# Shaping a minibinder for a bacterial SRPBCC family protein

The target is a bacterial SRPBCC family protein: MKYSVSITIDKPVDEVIALFDNVDNMKKWMEGLESFEHISGTPGEVGAKSRLEFKMGKREIEMIETITAKNLPEEFTGTYEAKGVFNIVKNSFEPLPDNKTKYSTEQEFQFKGFMKIIGLLMPGAFKKQSMKYLRDFKTFAESQ

The starting minibinder is: DEEEEYRRFKRALKKLAERYIKKNGEDKEEVREDMEDILEFARENANAGFFRVYRKIIKLFSA

Modelled complex:
């Protein structure tokens, strides 16, 4: 399952990138993120792995992030692995006129087992959630 | 009513899961865990309109 989403942020690209690339900011805009823990590699660089823990209702969900590409503002790509789900997220930032930024993500989801059926049937739910993260980041970035 | 639409969605998803287990011979417990994950995702990120649309889609693929 593949799709792309984007949003316009009323802030210069260099400032947006600085906010995005600061790990301490993730809990400030990512709803449900309970912890982010570096596991291996050099923090913030390609090959780095981190454990993310999200709370979704009563369930806690563990994801392993791996940074696979970093050439900001053009690309920051991570992979996210959880039970039955593998997600590839390519982040891109483009300067716009009037000191604005276009923040885009290319999303790929790979599902295993029963999750394959639901991932095929409900792509709109995943796209809606991706847009929520973009809106929350926009709100956070513009408040700084 | 969001709660009623969620319950209808849950019933439809459960029927699809049961057919999936029967057709593919998958571990019932694994499929139940996946279903619970999907339900929690849907409940945290959706509303009555979401549940109604996707319940109808699930039923179409379960028929």
């Amino acid at each position: 399952m593949k799709y792309s989403v984007s949003i316009t942020i009323d802030k210069p690209v260099d400032e947006v990138i600085a906010l995005f690339d600061n790990v301490d900011n993730m809990k400030k805009w990512m709803e449900g993120l309970e912890s982010f823990e570096h596991i291996s590699g050099t923090p913030g660089e390609v090959g780095a792995k981190s454990r993310l823990e999200f709370k979704m209702g009563k369930r806690e969900i563990e994801m392993i992030e791996t940074i696979t590409a970093k050439n900001l503002p053009e690309e920051f790509t991570g992979t996210y692995e959880a039970k039955g789900v593998f997600n590839i997220v390519k982040n891109s930032f483009e300067p716009l006129p009037d000191n604005k930024t276009k923040y885009s993500t290319e999303q790929e989801f790979q599902f295993k087992g029963f999750m394959k059926i639901i991932g095929l049937l409900m792509p709109g739910a995943f796209k809606k959630q991706s847009m929520k993260y973009l809106r929350d980041f926009k709100t956070f970035a513009e408040s700084q | 009513d969001e709660e009623e639409e969620y319950r209808r969605f849950k019933r439809a998803l459960k029927k699809l899961a049961e057919r999936y287990i029967k057709k593919n011979g998958e571990d019932k417990e694994e499929v139940r865990e996946d279903m619970e994950d999907i339900l929690e995702f849907a409940r945290e990120n959706a509303n009555a309109g979401f549940f109604r649309v996707y319940r109808k889609i699930i039923k179409l693929f379960s028929a």

All structures and effects on binding described here are computed predictions, not laboratory measurements.

## Along helices 1 and 2

The first design carries V31L/F41L and is predicted to underperform the starting binder. Both mutations sit in helix 2, where one lengthens a small hydrophobic side chain and the other removes an aromatic ring. Neither binder can be placed reliably on the target, so contacts cannot explain the loss. The starting sequence remains the working design.

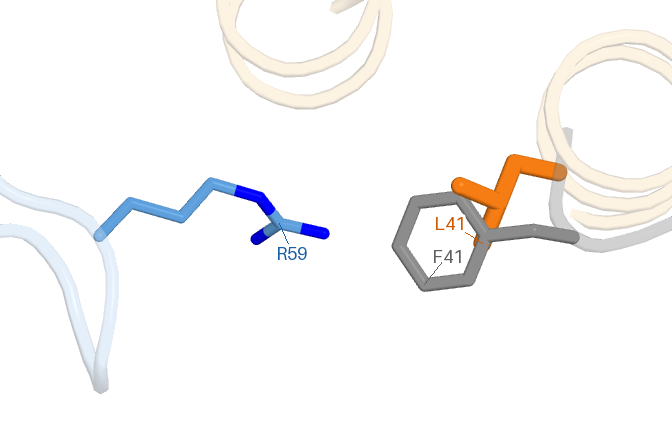
F41L near target R59, with the old binder laid onto the new pose, the old side chain in gray, the new one in orange and the target in blue. The close-ups each come from a single predicted structure, whose polar contacts are dashed; a bond that most other predictions lack is treated as absent in the text.

With A17L/F41Y in place, the binder is expected to engage the target less well than the working design does. A17L adds bulk to helix 1, while F41Y keeps the ring in helix 2 and gives it a polar hydroxyl. The pose is still uncertain, and either mutation could be responsible. Both are dropped.

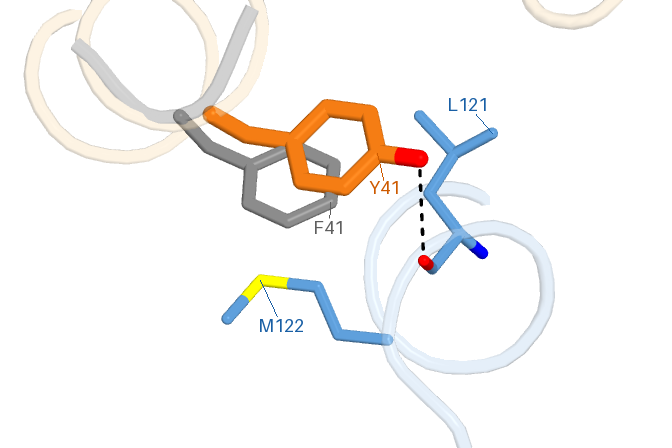
F41Y beside target L121 and M122, with the old binder laid onto the new pose.

Should the binder carry N45Y, its predicted affinity holds steady. A large aromatic side chain replaces a small amide late in helix 2, but no dependable binding arrangement emerges, and N45 stays.

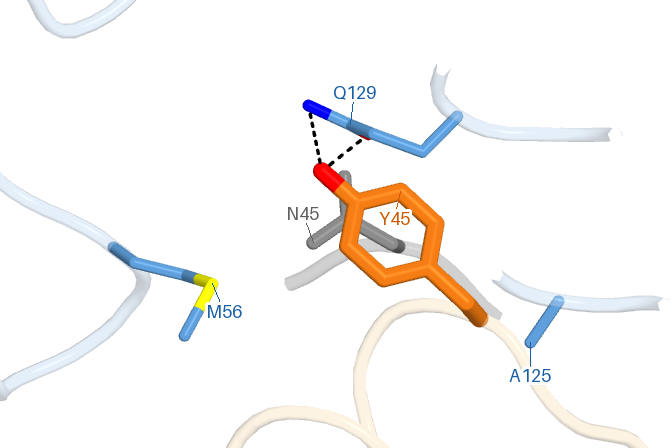
N45Y with target M56, A125 and Q129.

The computed outcome of E40L is no real change in binding. This helix 2 leucine does find a definite place against target M56 and R59, whose long side chains offer nonpolar surface. Those contacts bring no clear advantage, so the working design keeps its glutamate.

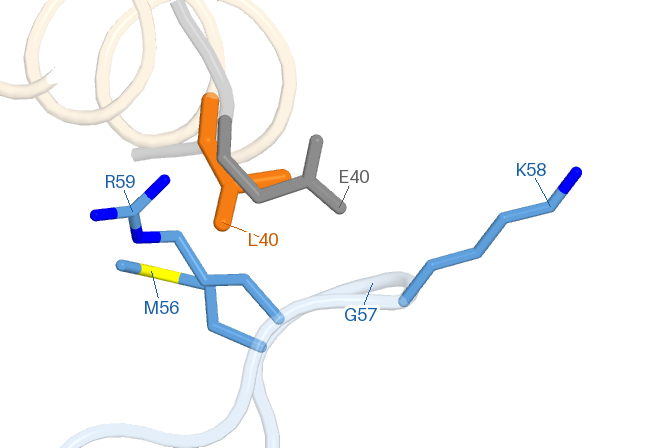
E40L with target M56, G57, K58 and R59.

Were the binder to take on D34L/F41E, the predicted result would be a loss of binding. The pair moves a negative charge along helix 2, and there is no trustworthy pose to interpret. It is set aside. Every design so far that replaces F41 fares worse, which suggests that the phenylalanine matters, although each also carries a second mutation.

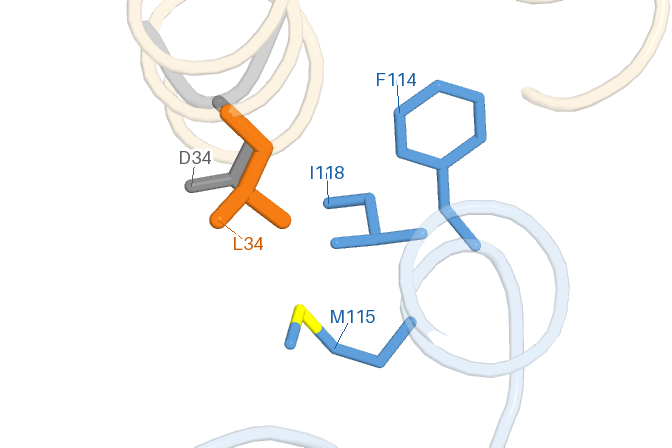
D34L near target F114, M115 and I118, with the old binder laid onto the new pose.

## Around target F114 and M56

The binder with Y20W is predicted to hold the target more tightly than the working design does. The tyrosine version has no settled pose, whereas the tryptophan, in helix 1, lies against target G113, F114 and I117. Glycine has no side chain to obstruct a broad ring, and the other two residues offer hydrophobic surface, so the larger indole plausibly anchors the binder here. Y20W joins the working design.

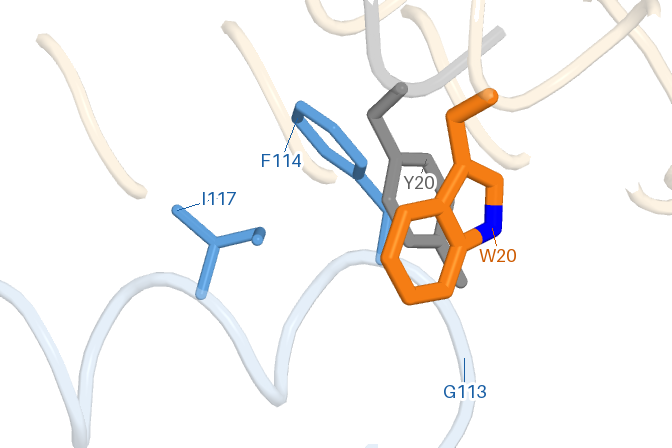
Y20W with target G113, F114 and I117.

The next design, E44K, matches the working design in predicted binding. The glutamate in helix 2 forms a hydrogen bond to the backbone of target G57, while the lysine only grazes target E31, M56 and Q129. Binder E40 also loses its hydrogen bond to the backbone of target K58, though E40 and F41 both gain contact with target M56. The losses and gains may cancel, and E44 is retained.

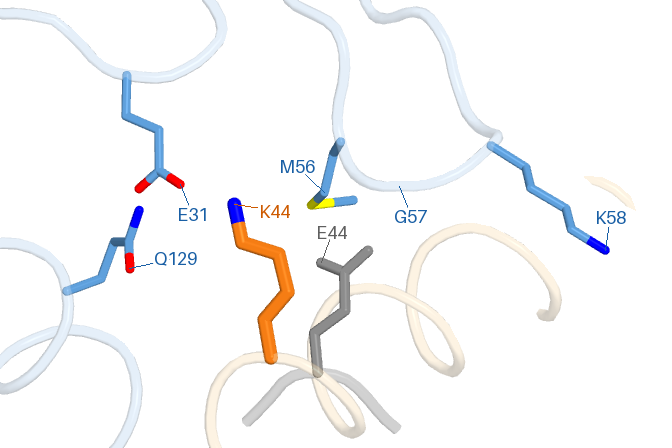
E44K with target E31, M56, G57, K58 and Q129.

With D37F in place, modelled engagement of the target improves. The aspartate in the middle of helix 2 rests against target R59 and forms a salt bridge with it. The phenylalanine instead reaches target M56, I61, M115 and I118, a hydrophobic cluster drawn from both strand and helix. Binder E40 and F41 also pick up target M56, while binder E44 loses its hydrogen bond to target G57. Covering this greasy patch seems to be worth more than the polar interactions given up, and D37F is carried forward.

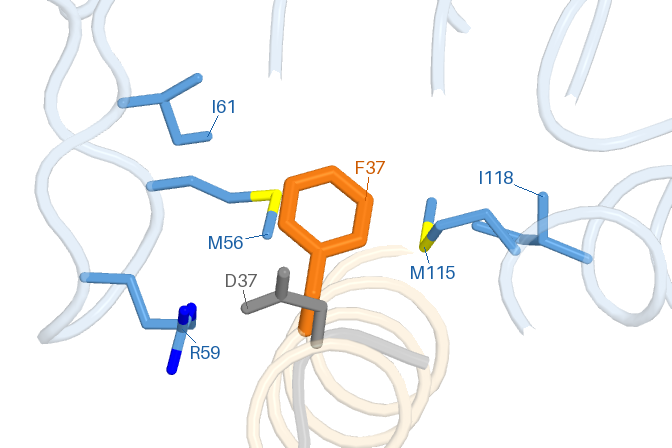
D37F with target M56, R59, I61, M115 and I118.

Should the binder carry W20V, its predicted affinity falls steeply. The tryptophan spans target G113, F114 and I117, and with valine the binder no longer has a reliable pose at all. A short, branched side chain probably cannot cover the same surface, which fits the earlier gain from enlarging the ring. W20 stays.

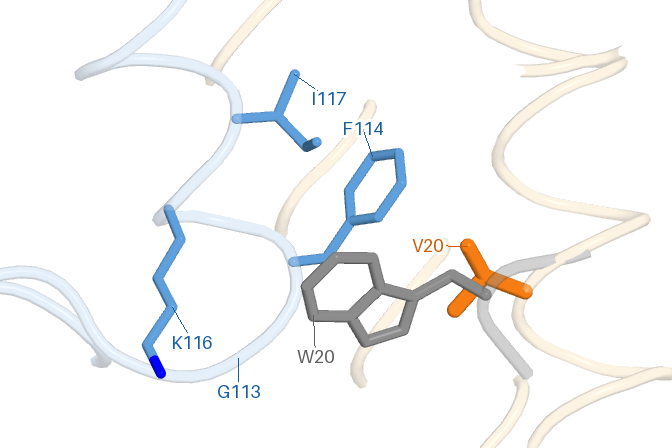
W20V with target G113, F114, K116 and I117.

## Along helices 2 and 3

The outcome of D34S/I58E is a predicted gain in binding. In helix 2, serine keeps the aspartate's contacts with target F114 and M115 but gives up its salt bridge to target K83, which pairs with binder E33 instead. In helix 3, I58 touches target L121, whereas the glutamate makes no lasting contact with the target. Meanwhile, E26 in a binder loop settles against target G113 and forms a hydrogen bond to the backbone of F114.

A small, neutral residue may suit the hydrophobic surroundings of position 34 better than a charged one, but neither mutation is tested alone, so the credit cannot be assigned. Both enter the working design.

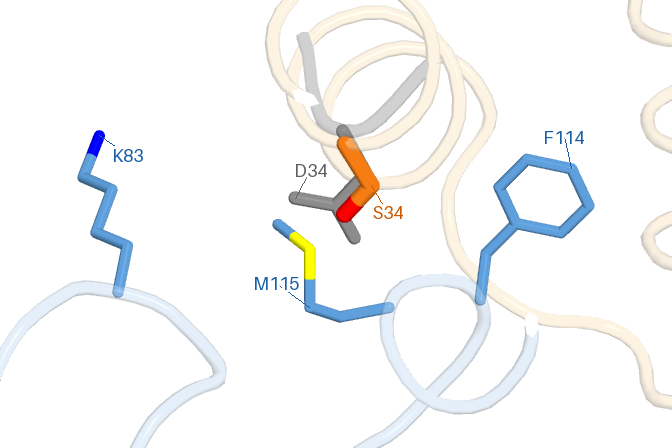
D34S with target K83, F114 and M115.

Were this updated binder to take on N45Y, the expected result would be no change in binding. The asparagine only brushes target A125, K128 and Q129, while tyrosine sits more fully against A125 and Q129. Binder F41 gains target Q129 and binder A46 gains target M122, but binder M35 and E44 lose touch with target F114 and G57, respectively. Contact appears to be redistributed without a net benefit, and the mutation is left out.

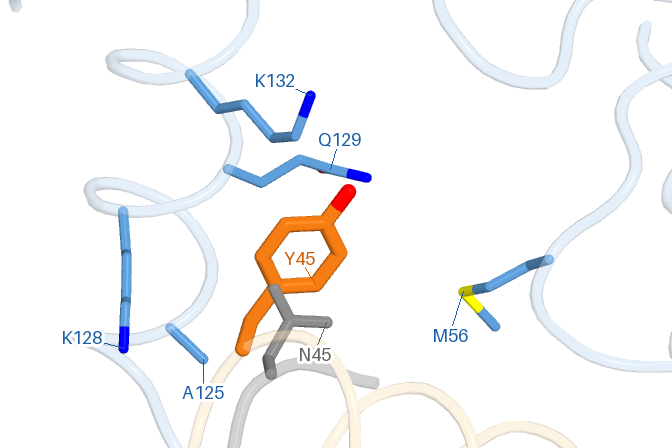
N45Y with target M56, A125, K128, Q129 and K132.

The binder with K22R/V53L should, by prediction, bind more strongly than the working design. Position 22 in helix 1 stays positively charged and has no persistent target contact with either side chain. In helix 3, valine reaches only target L121, while the longer leucine meets both L121 and M122. Binder E44 loses a contact with target M56. The added hydrophobic reach is a plausible source of the gain, though a contribution from arginine cannot be excluded. Both mutations are kept.

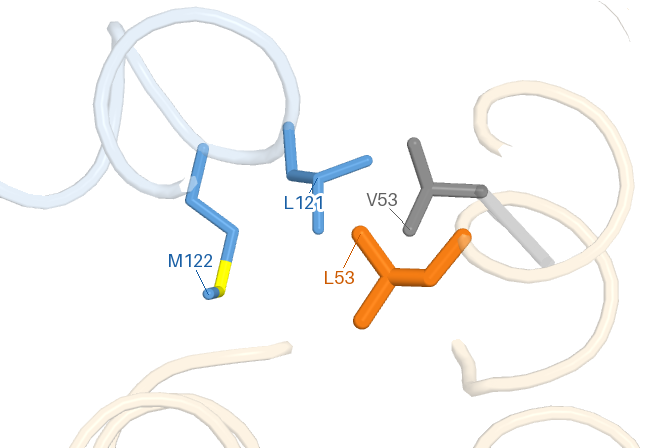
V53L with target L121 and M122.

A design with E44N/N45Y comes out level with the working design in computed binding. At position 44, replacing the acid with a shorter amide shifts contact from target G57 to M56. At position 45, a glancing approach to target A125 and Q129 gives way to tyrosine resting on M56 and Q129. Binder E40 also loses contact with target G57. This end of helix 2 seems able to trade partners at little cost or benefit, and neither mutation is adopted.

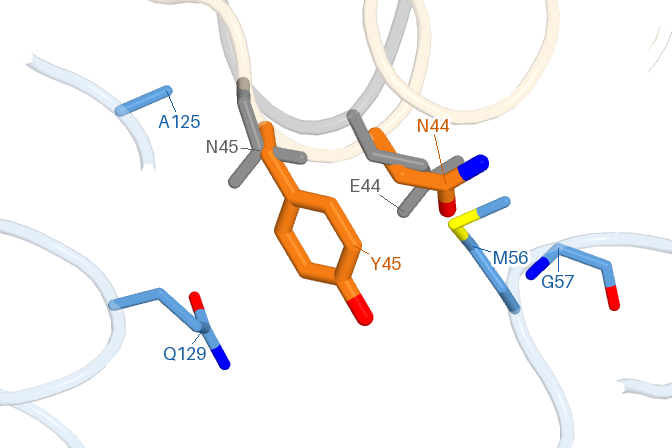
E44N/N45Y with target M56, G57, A125 and Q129.

With N45Y alone added to the current working design, the target is predicted to be engaged about as well as before. Tyrosine again firms up the light contacts with target A125 and Q129. Binder F41 gains target Q129 and binder E44 gains target M56, but binder E40 loses its hydrogen bond to the backbone of target K58. The small alanine and polar glutamine may offer a ring too little hydrophobic surface to make a difference. N45 remains.

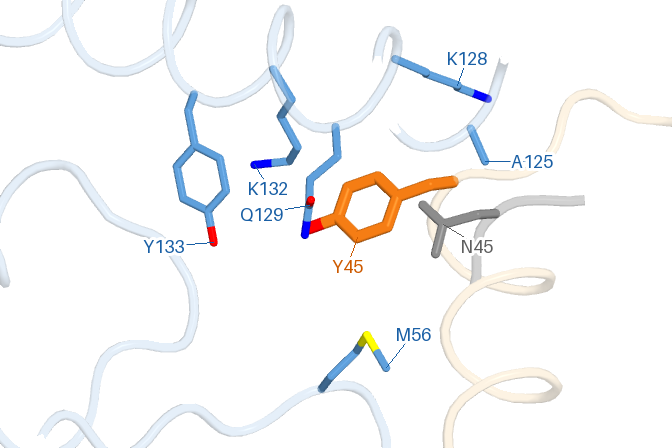
N45Y with target M56, A125, K128, Q129, K132 and Y133.

## Helix 1 and the binder's loops

Should the binder carry W20F, its modelled affinity drops. Phenylalanine still meets target G113 and F114, but it misses I117, which tryptophan reaches. Binder E26 also loses both its contact with target G113 and its hydrogen bond to the F114 backbone. Taken with the tyrosine and valine versions, this suggests that the site rewards the full size and shape of the indole, and that being aromatic or hydrophobic is not enough. The working design keeps W20.

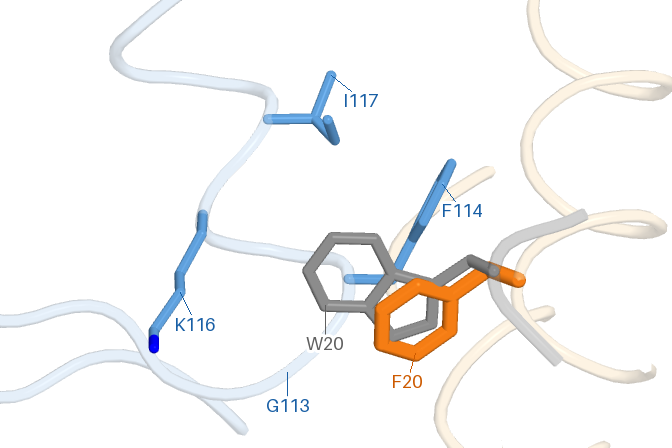
W20F with target G113, F114, K116 and I117.

The predicted outcome of N47T is essentially unchanged binding. This asparagine, in the loop between helices 2 and 3, only skims target K128, and threonine has no consistent target contact. There is probably little to lose here, and the mutation is not taken up.

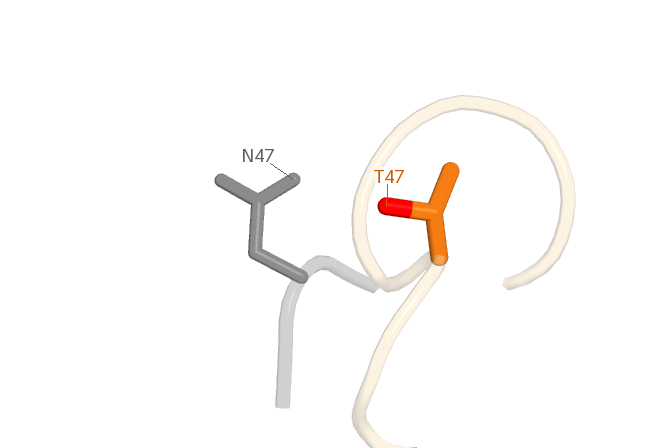
N47T, with the old binder laid onto the new pose and no target residue close enough to draw.

## The interface as a whole

The best design overall carries Y20W/K22R/D34S/D37F/V53L/I58E. It is predicted to bind far better than the starting binder, and its interface is modelled with confidence.

Its sequence is: DEEEEYRRFKRALKKLAERWIRKNGEDKEEVRESMEFILEFARENANAGFFRLYRKIEKLFSA

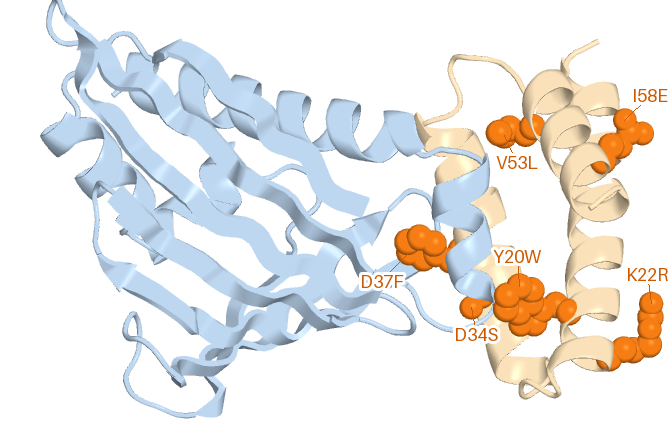
The final complex, with the target in pale blue, the binder in pale orange and the side chains that differ from the start as orange spheres.

The predictions favor a binder that covers the target's hydrophobic stretch from F114 to F126, along with nearby M56 and I61. The clearest evidence is for two aromatic side chains on the binder: tryptophan at position 20, across target G113, F114 and I117, and phenylalanine at position 37, among target M56, I61, M115 and I118. Binder F41 extends this surface to target M122, A125 and F126 and also looks worth keeping, although it is only ever changed alongside another residue. Binder L13, L16 and I38 help surround target F114, and leucine at binder position 53, favored as part of a pair, covers target L121 and M122.

Around that hydrophobic center, the favored design has a small, neutral serine at position 34 and glutamates where polar partners are available. Binder E33 and E36 form salt bridges with target K83 and R59, respectively, while binder E26 and E40 form hydrogen bonds to the target backbone at F114 and K58.

The predictions argue against shrinking W20 or putting aspartate at position 37, even though it can form a salt bridge. They show no real reward for the mutations tried at binder positions 40, 44, 45 and 47, including those that add contacts. What they favor is hydrophobic side chains large enough to span the target's nonpolar patches, with charged groups kept around the edge.